Nanobody design against a Kribbella PD-(D/E)XK nuclease superfamily protein

The starting design was a 124-residue nanobody that sat against a helix of its target, a PD-(D/E)XK nuclease superfamily protein from Kribbella, possibly just one domain of it. All structures and binding effects here were computed, and none was measured.

Target: MNFGIAMSTLAGENPLALKLYLLTRTGNVDYDEAAAMVVAACELWPARAIAAASHAAEPDAEWTSPNHSTCDLIGLAAEGITPRVLLIDVKGC

Starting design: QVQLQESGGGLEQAGDSLRLSCAASGLTSDSSSDGWFRQAPGKEREFVAYISSSGSYTYYTNSVKGRFTISRDNAKNTVYLQMNSLKPEDTAVYYCARADEDSHYDSEDYFPYWGQGTQVTVSS

The predicted pose of the binder on its target:
Amino acid sequence: MNFGIAMSTLAGENPLALKLYLLTRTGNVDYDEAAAMVVAACELWPARAIAAASHAAEPDAEWTSPNHSTCDLIGLAAEGITPRVLLIDVKGC
Amino acid sequence: QVQLQESGGGLEQAGDSLRLSCAASGLTSDSSSDGWFRQAPGKEREFVAYISSSGSYTYYTNSVKGRFTISRDNAKNTVYLQMNSLKPEDTAVYYCARADEDSHYDSEDYFPYWGQGTQVTVSS
Repeated sequence: MNFGIAMSTLAGENPLALKLYLLTRTGNVDYDEAAAMVVAACELWPARAIAAASHAAEPDAEWTSPNHSTCDLIGLAAEGITPRVLLIDVKGC
Repeated sequence: QVQLQESGGGLEQAGDSLRLSCAASGLTSDSSSDGWFRQAPGKEREFVAYISSSGSYTYYTNSVKGRFTISRDNAKNTVYLQMNSLKPEDTAVYYCARADEDSHYDSEDYFPYWGQGTQVTVSS
């Protein structure tokens, strides 16, 4: 039986644990732009929205469009974590 | 098995307000999340707003924050997008989308159910 599916259904809107998503830009990333983020969210689309809202150097579409970034479920957040960006990888020069 | 129908689109002037509705029919889940997306001519479809099945979590793309509000009426199985302070840049076909809580997605980025879209046109 798939543990990931069971974890997903437990973590839907359920406040016990949010899902952790890794978002990664797939195209060119200019300096001062974010290349990747780890986001706690209830589902994939909120994760993309939260990522886009957290950093303004790049257009929203870089995070909200699957043509410009991937969004992968990588685990569950600890109990009590609210929707937020947990890690951001900003490209420096 | 779920069908979504948008309504409420039209021609507006900048600064006006408009409310879109998305009525869901067919076999519905107790837990569904919904989104609004839009596509302007020659551009990619873009995310606009998201609402969780309970309505407790909402998220918006940055260009509409403070102007648009997504809401739901679960008794009517209907999701709304209230659009205030409309701008010409909001001109697009607006689509509603739905995912059931227990849906399986092989593609991480896919809502399985979409409406046919409703045109919103904002003139200056």

Numbering runs sequentially along each chain, without an antibody scheme. The binder's F37, F47 and F111 gathered around target W45, while its CDR2 tyrosines Y50, Y57 and Y59 covered target P46, A49, I50 and P83. Binder S52, S53 and S54 hydrogen-bonded to target E13, and the framework added polar contacts around target D60 and S65. Each step made replacements in the parent, the best design up to then, and was compared with it.

1. The binder bearing S52→P + Y59→W + D109→A was predicted to stick to the target worse than the parent. It had no reliable pose. Proline removed a hydroxyl that had bonded to target E13, and tryptophan may have been too bulky over target P46, A49 and I50. Binder D109 had made no steady contact.

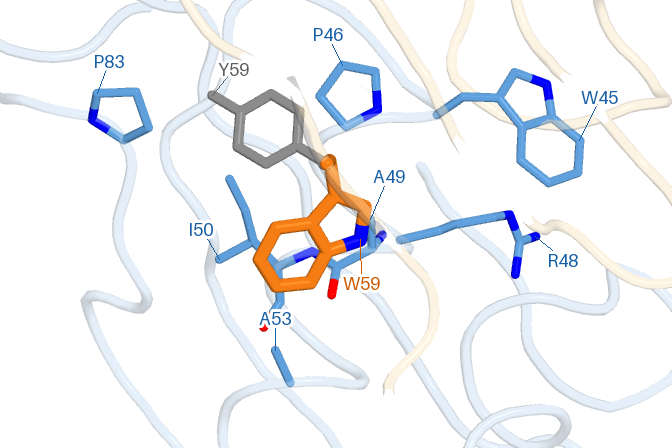
Y59→W by target P46, A49 and I50, with the variant laid onto the parent's pose (old side chain gray, new orange, target residues blue). Here and below, any dashes link polar atoms that lie close in one sampled model; a bond that most other predictions lack is treated as absent in the text.

2. Y50→H + Y59→L + D109→L left the predicted hold on the target looser. The variant could not be placed with confidence. Both tyrosines had rested on target P46, so smaller side chains plausibly covered the helix less well.

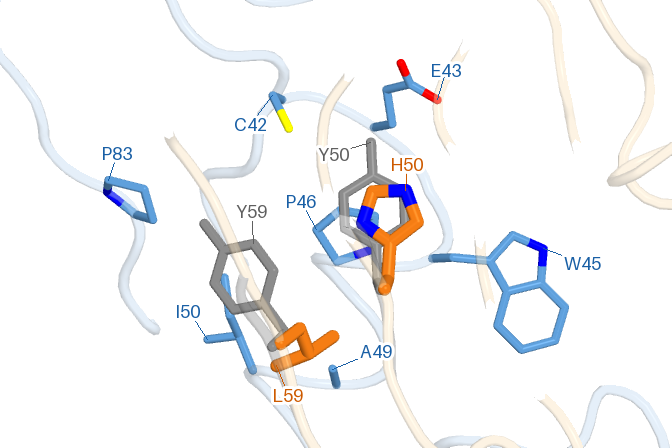
Y50→H and Y59→L near target P46, A49 and I50, with the variant laid onto the parent's pose.

3. S52→T + S54→G + Y57→R seemed, in the model, to leave complex formation about unaffected. Binder positions 52 and 54 lost their bonds to target E13, while R57 still lay on target P83. Binder Y50 gained a hydrogen bond to target E43 and packing on W45, which may have compensated. The parent stayed.

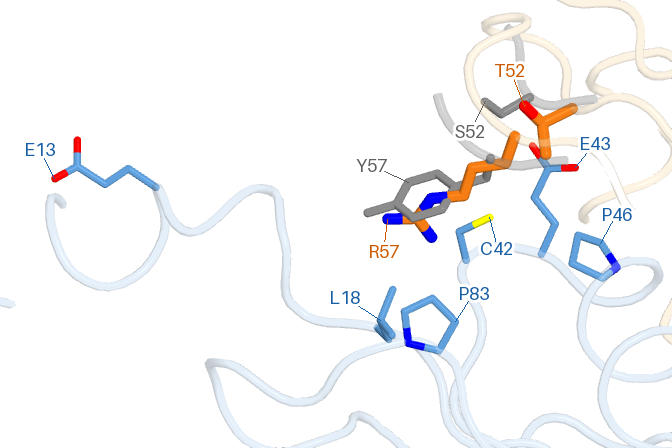
Y57→R and S52→T near target E13, P46 and P83.

4. For Y59→F + E101→D + D109→S, the computed result was a loss of binding. No dependable pose emerged. The tyrosine on the target helix lost only its hydroxyl, binder E101 had just grazed target T9, and D109 had no steady partner, so the old contacts offered little explanation.

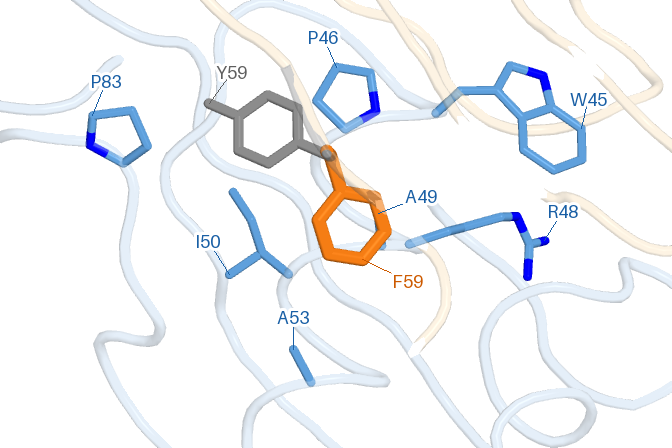
Y59→F by target P46, A49 and I50, with the variant laid onto the parent's pose.

5. With Y57→F + D109→S + F111→I in the binder, predicted affinity fell. The placement was uncertain. Binder Y57 had packed on target P83 and F111 on target W45, so either hydrophobic contact might have suffered.

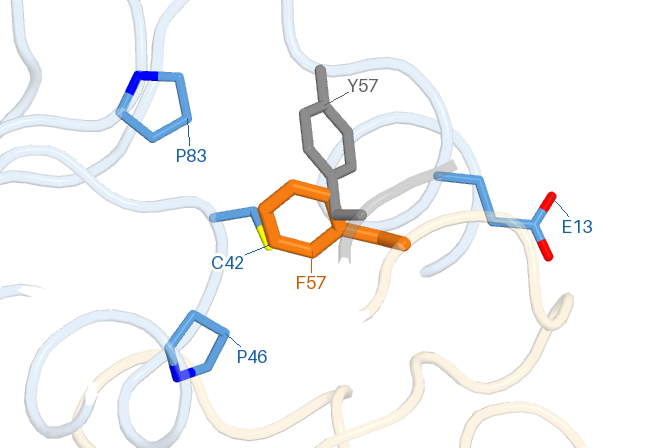
Y57→F near target C42, P46 and P83.

6. The S54→T + Y59→R variant was expected to bind far worse than the parent. It settled into no clear pose. Arginine brought a charge to the nonpolar patch of target P46, A49 and I50, a likely cost, though threonine could also have disturbed the bonds to target E13.

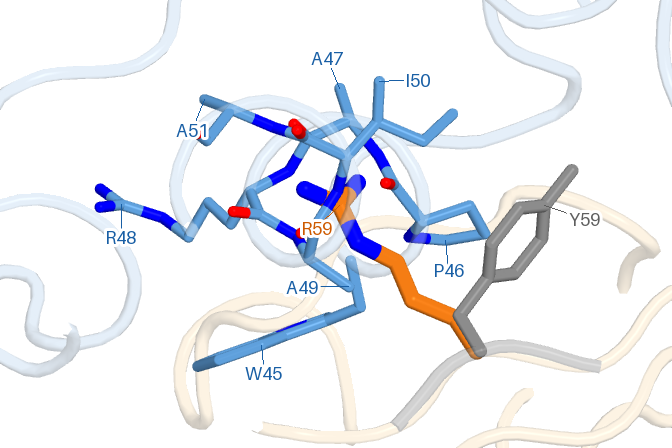
Y59→R by target P46, A49 and I50, with the variant laid onto the parent's pose.

7. S52→N + S53→N + Y110→I loosened the modelled hold. No trustworthy complex resulted. The longer asparagines may have fitted poorly where the serines had bonded to target E13, and isoleucine replaced a ring that had brushed target W45.

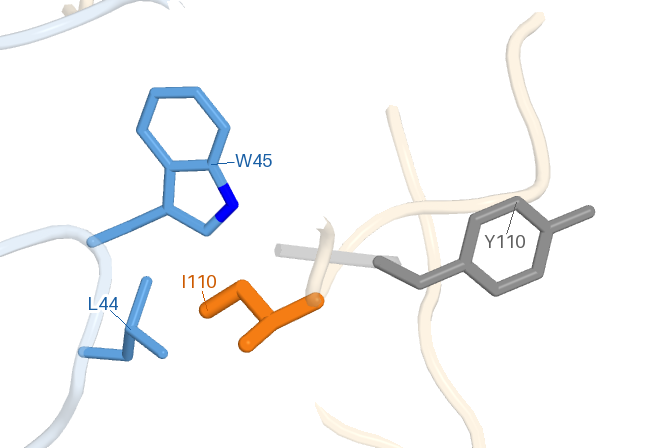
Y110→I beside target L44 and W45.

8. E101→A + F111→P was predicted to favor complex formation, and this variant became the parent. Binder P111 still packed on target W45, as proline rings often do against aromatics. A101 lightly touched target E43, where a glutamate might have been repelled. The pose shifted: binder Y50 gained a hydrogen bond to target E43 and packing on W45, and binder Y57 reached target L18. Binder E44 lost its bonds to target S65 and N67, and binder F47 left target T64. Neither replacement was tested alone.

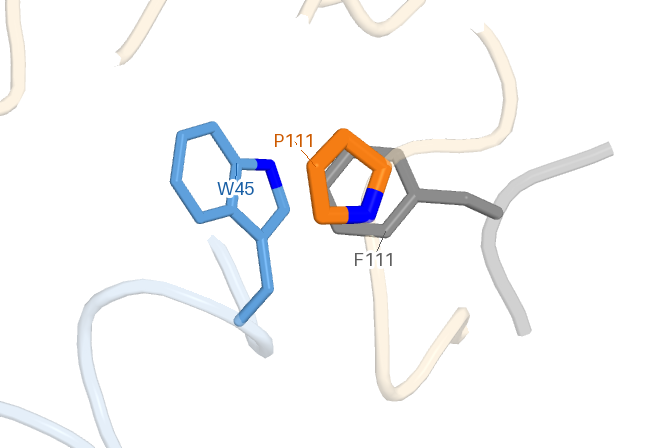
F111→P against target W45.

9. Y57→G + S107→V + D109→K gave a large computed loss in binding. The model found no convincing pose. In the new parent, binder Y57 packed on target L18, C42 and P83, and binder D109 formed a salt bridge with target R48. Glycine removed that packing and lysine reversed the charge, both plausible costs. Binder S107 had only skimmed target L44.

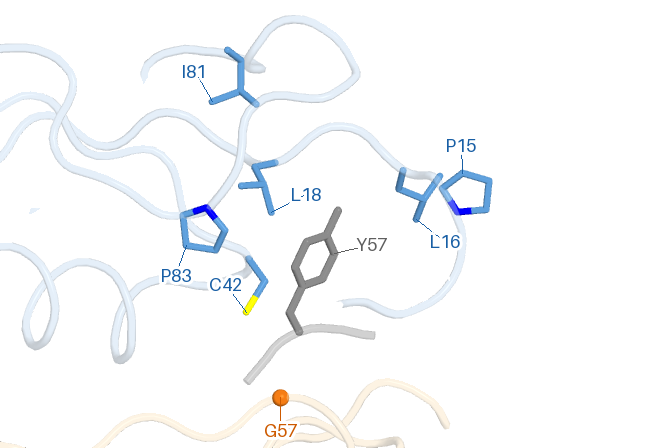
Y57→G near target L18, C42 and P83.

10. With S107→T + D109→N, predicted affinity held about level, and the parent was kept. Binder N109 still packed on target L44 and P66 and traded the salt bridge for a hydrogen bond to R48, suggesting that a neutral acceptor sufficed. Binder T107 remained at the fringe of target L44.

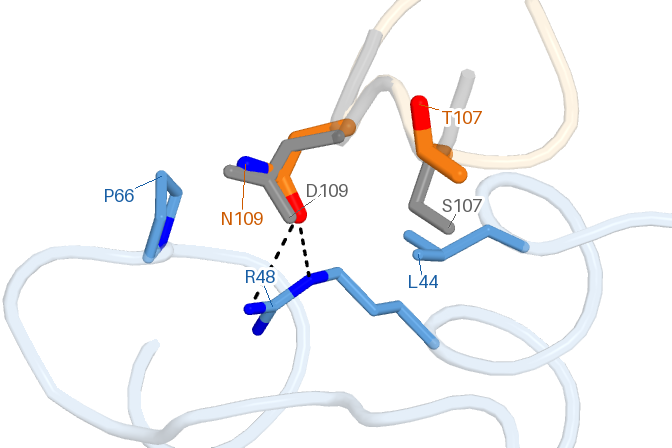
D109→N and S107→T near target L44, R48 and P66.

11. The binder bearing S33→K + D34→I + S107→L was predicted to stick far less well than the parent. Its position was unresolved. Binder S33 had hydrogen-bonded to target E43, and lysine may have been too long for that spot. The other replaced residues had only grazed target W45 and L44.

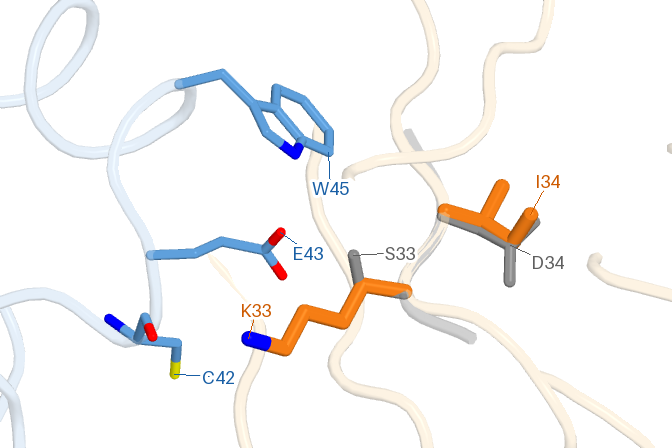
S33→K and D34→I near target E43 and W45, with the variant laid onto the parent's pose.

12. Y57→R + E108→D + D109→N left the computed hold looser. Binder R57 only brushed target L18 and P83, where tyrosine had packed. The pose moved, and binder F47 came off target W45. Binder D108 took up packing on target P66, which N109 lost while bonding to R48. Arginine had been tolerated in step 3, but may have cost more once this tyrosine covered a wider patch.

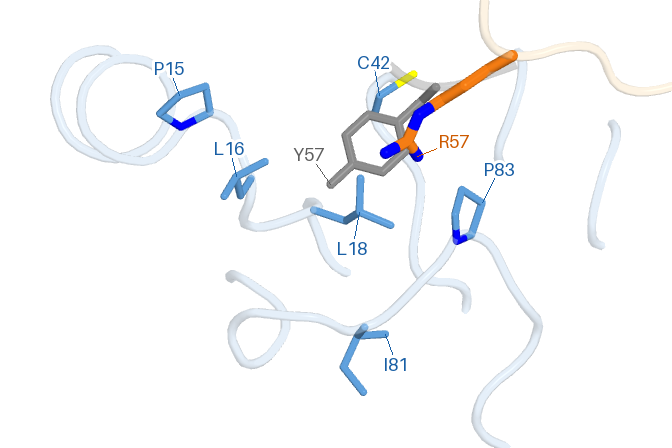
Y57→R near target L18, C42 and P83.

13. Y59→F + H104→D + S107→T seemed to favor the modelled complex, and all were carried forward. Binder Y59 had by now packed only on target I50, whereas phenylalanine covered A49, I50 and A53, a nonpolar surface suited to a plain ring. Binder T107 packed on target L73, the backbone of binder D106 bonded to target Y21, and D104 made no steady contact. Y59→F had been part of a loss in step 4, so its value probably depended on the pose or the accompanying replacements.

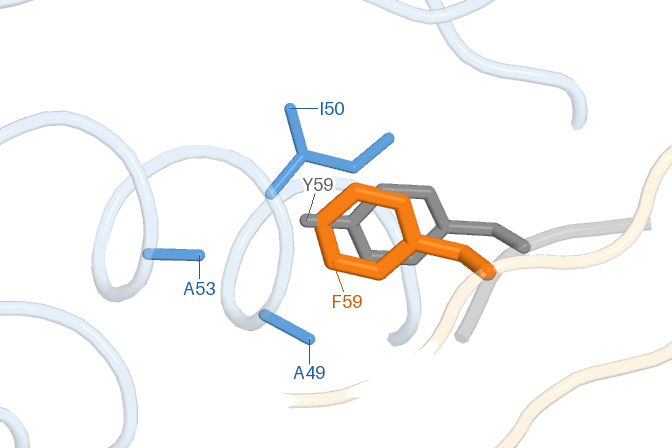
Y59→F against target A49, I50 and A53.

14. For D102→R + D106→G + D109→N, the predicted result was a gain in binding, making this the parent. Binder G106 kept the backbone bond to target Y21 but gave up the aspartate's other contacts, including a salt bridge to K19 and packing on E43. Binder N109 hydrogen-bonded to target R48 and stayed on P66, while R102 had no steady partner. The contacts did not explain the gain, although shedding negative charge near target E43 may have helped.

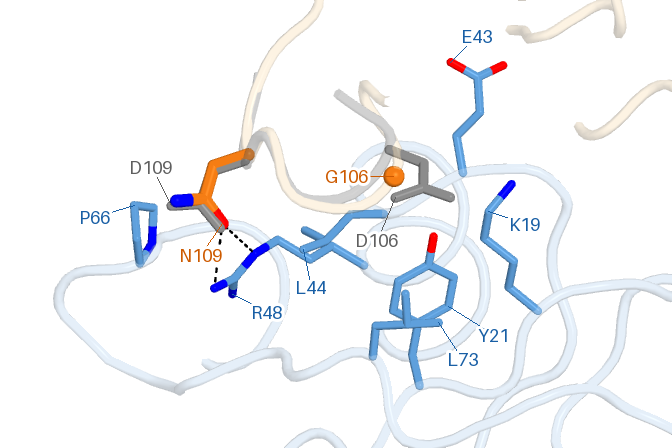
D106→G and D109→N near target K19, Y21, E43, R48 and P66.

15. With S33→K + G35→F + S54→N, predicted affinity fell sharply. Binder K33 formed a salt bridge with target E43 but came close to the like charge of target K19. Binder F35 packed on target W45, and N54 stayed out of contact. The pose shifted and, despite new contacts elsewhere, binder Y50 lost its bond to target E43 and its packing on W45, while binder F59 left target A53. The added bulk probably displaced better contacts than it supplied.

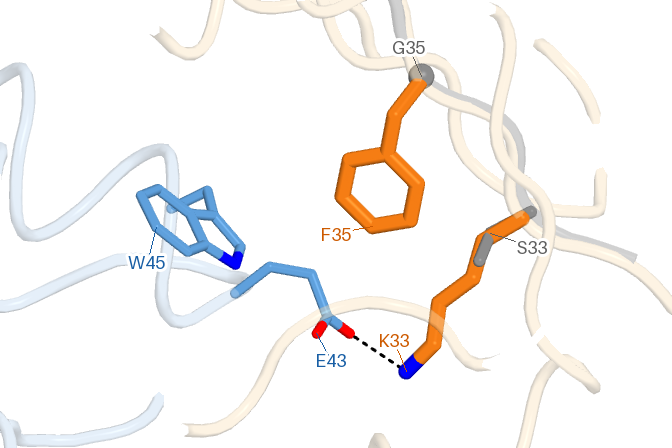
S33→K and G35→F near target E43 and W45, with the parent laid onto the new pose.

16. The A99→S + S103→Y variant was predicted to bind far worse than the parent. Binder S99 hydrogen-bonded to target E43 and W45, which alanine had only grazed, and position 103 had no steady contact before or after. These contacts did not account for the loss.

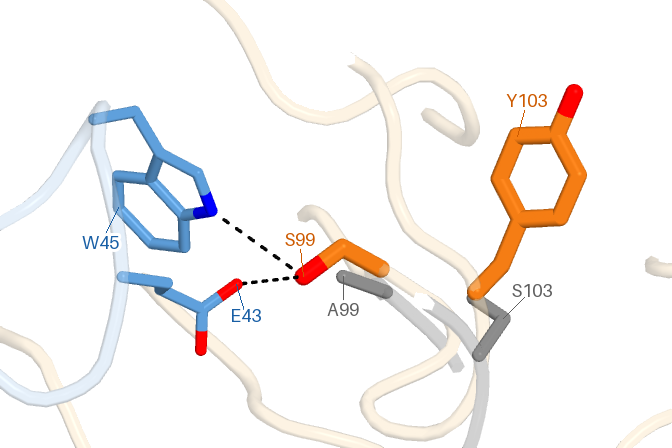
A99→S and S103→Y, shown with target E43 and W45.

The best design came from step 14 and carried Y59→F + E101→A + D102→R + H104→D + D106→G + S107→T + D109→N + F111→P. It was predicted to bind far better than the start, with a confidently modelled interface.

Final design: QVQLQESGGGLEQAGDSLRLSCAASGLTSDSSSDGWFRQAPGKEREFVAYISSSGSYTFYTNSVKGRFTISRDNAKNTVYLQMNSLKPEDTAVYYCARADARSDYGTENYPPYWGQGTQVTVSS

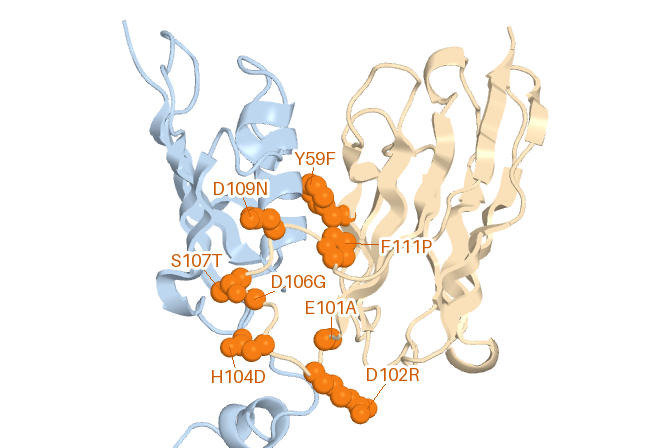
The whole final complex, with the target pale blue, the binder pale orange and side chains that differ from the start as orange spheres.

The predictions favored a binder built around target W45 and its helix, though replacements always came in groups and single preferences remain inferences. Binder F37, F47, Y50 and P111 surrounded that tryptophan with rings. Phenylalanine at binder 59 suited target A49, I50 and A53, and tyrosine at binder 57 suited target L18, C42, T82 and P83. At the polar edges, the favored arrangement had hydroxyls at binder 33 and 50 for target E43, an acceptor at binder 109 for target R48, and the backbone of binder 106 for target Y21. The original bonds to target E13 were absent from the final interface.

The predictions argued against combinations that stripped the ring from binder 57, put arginine at 59, placed lysine at 33 or 109, or added bulk at 35. They also favored preserving the packing around target W45 over collecting extra hydrogen bonds or salt bridges, which did not reliably improve computed binding.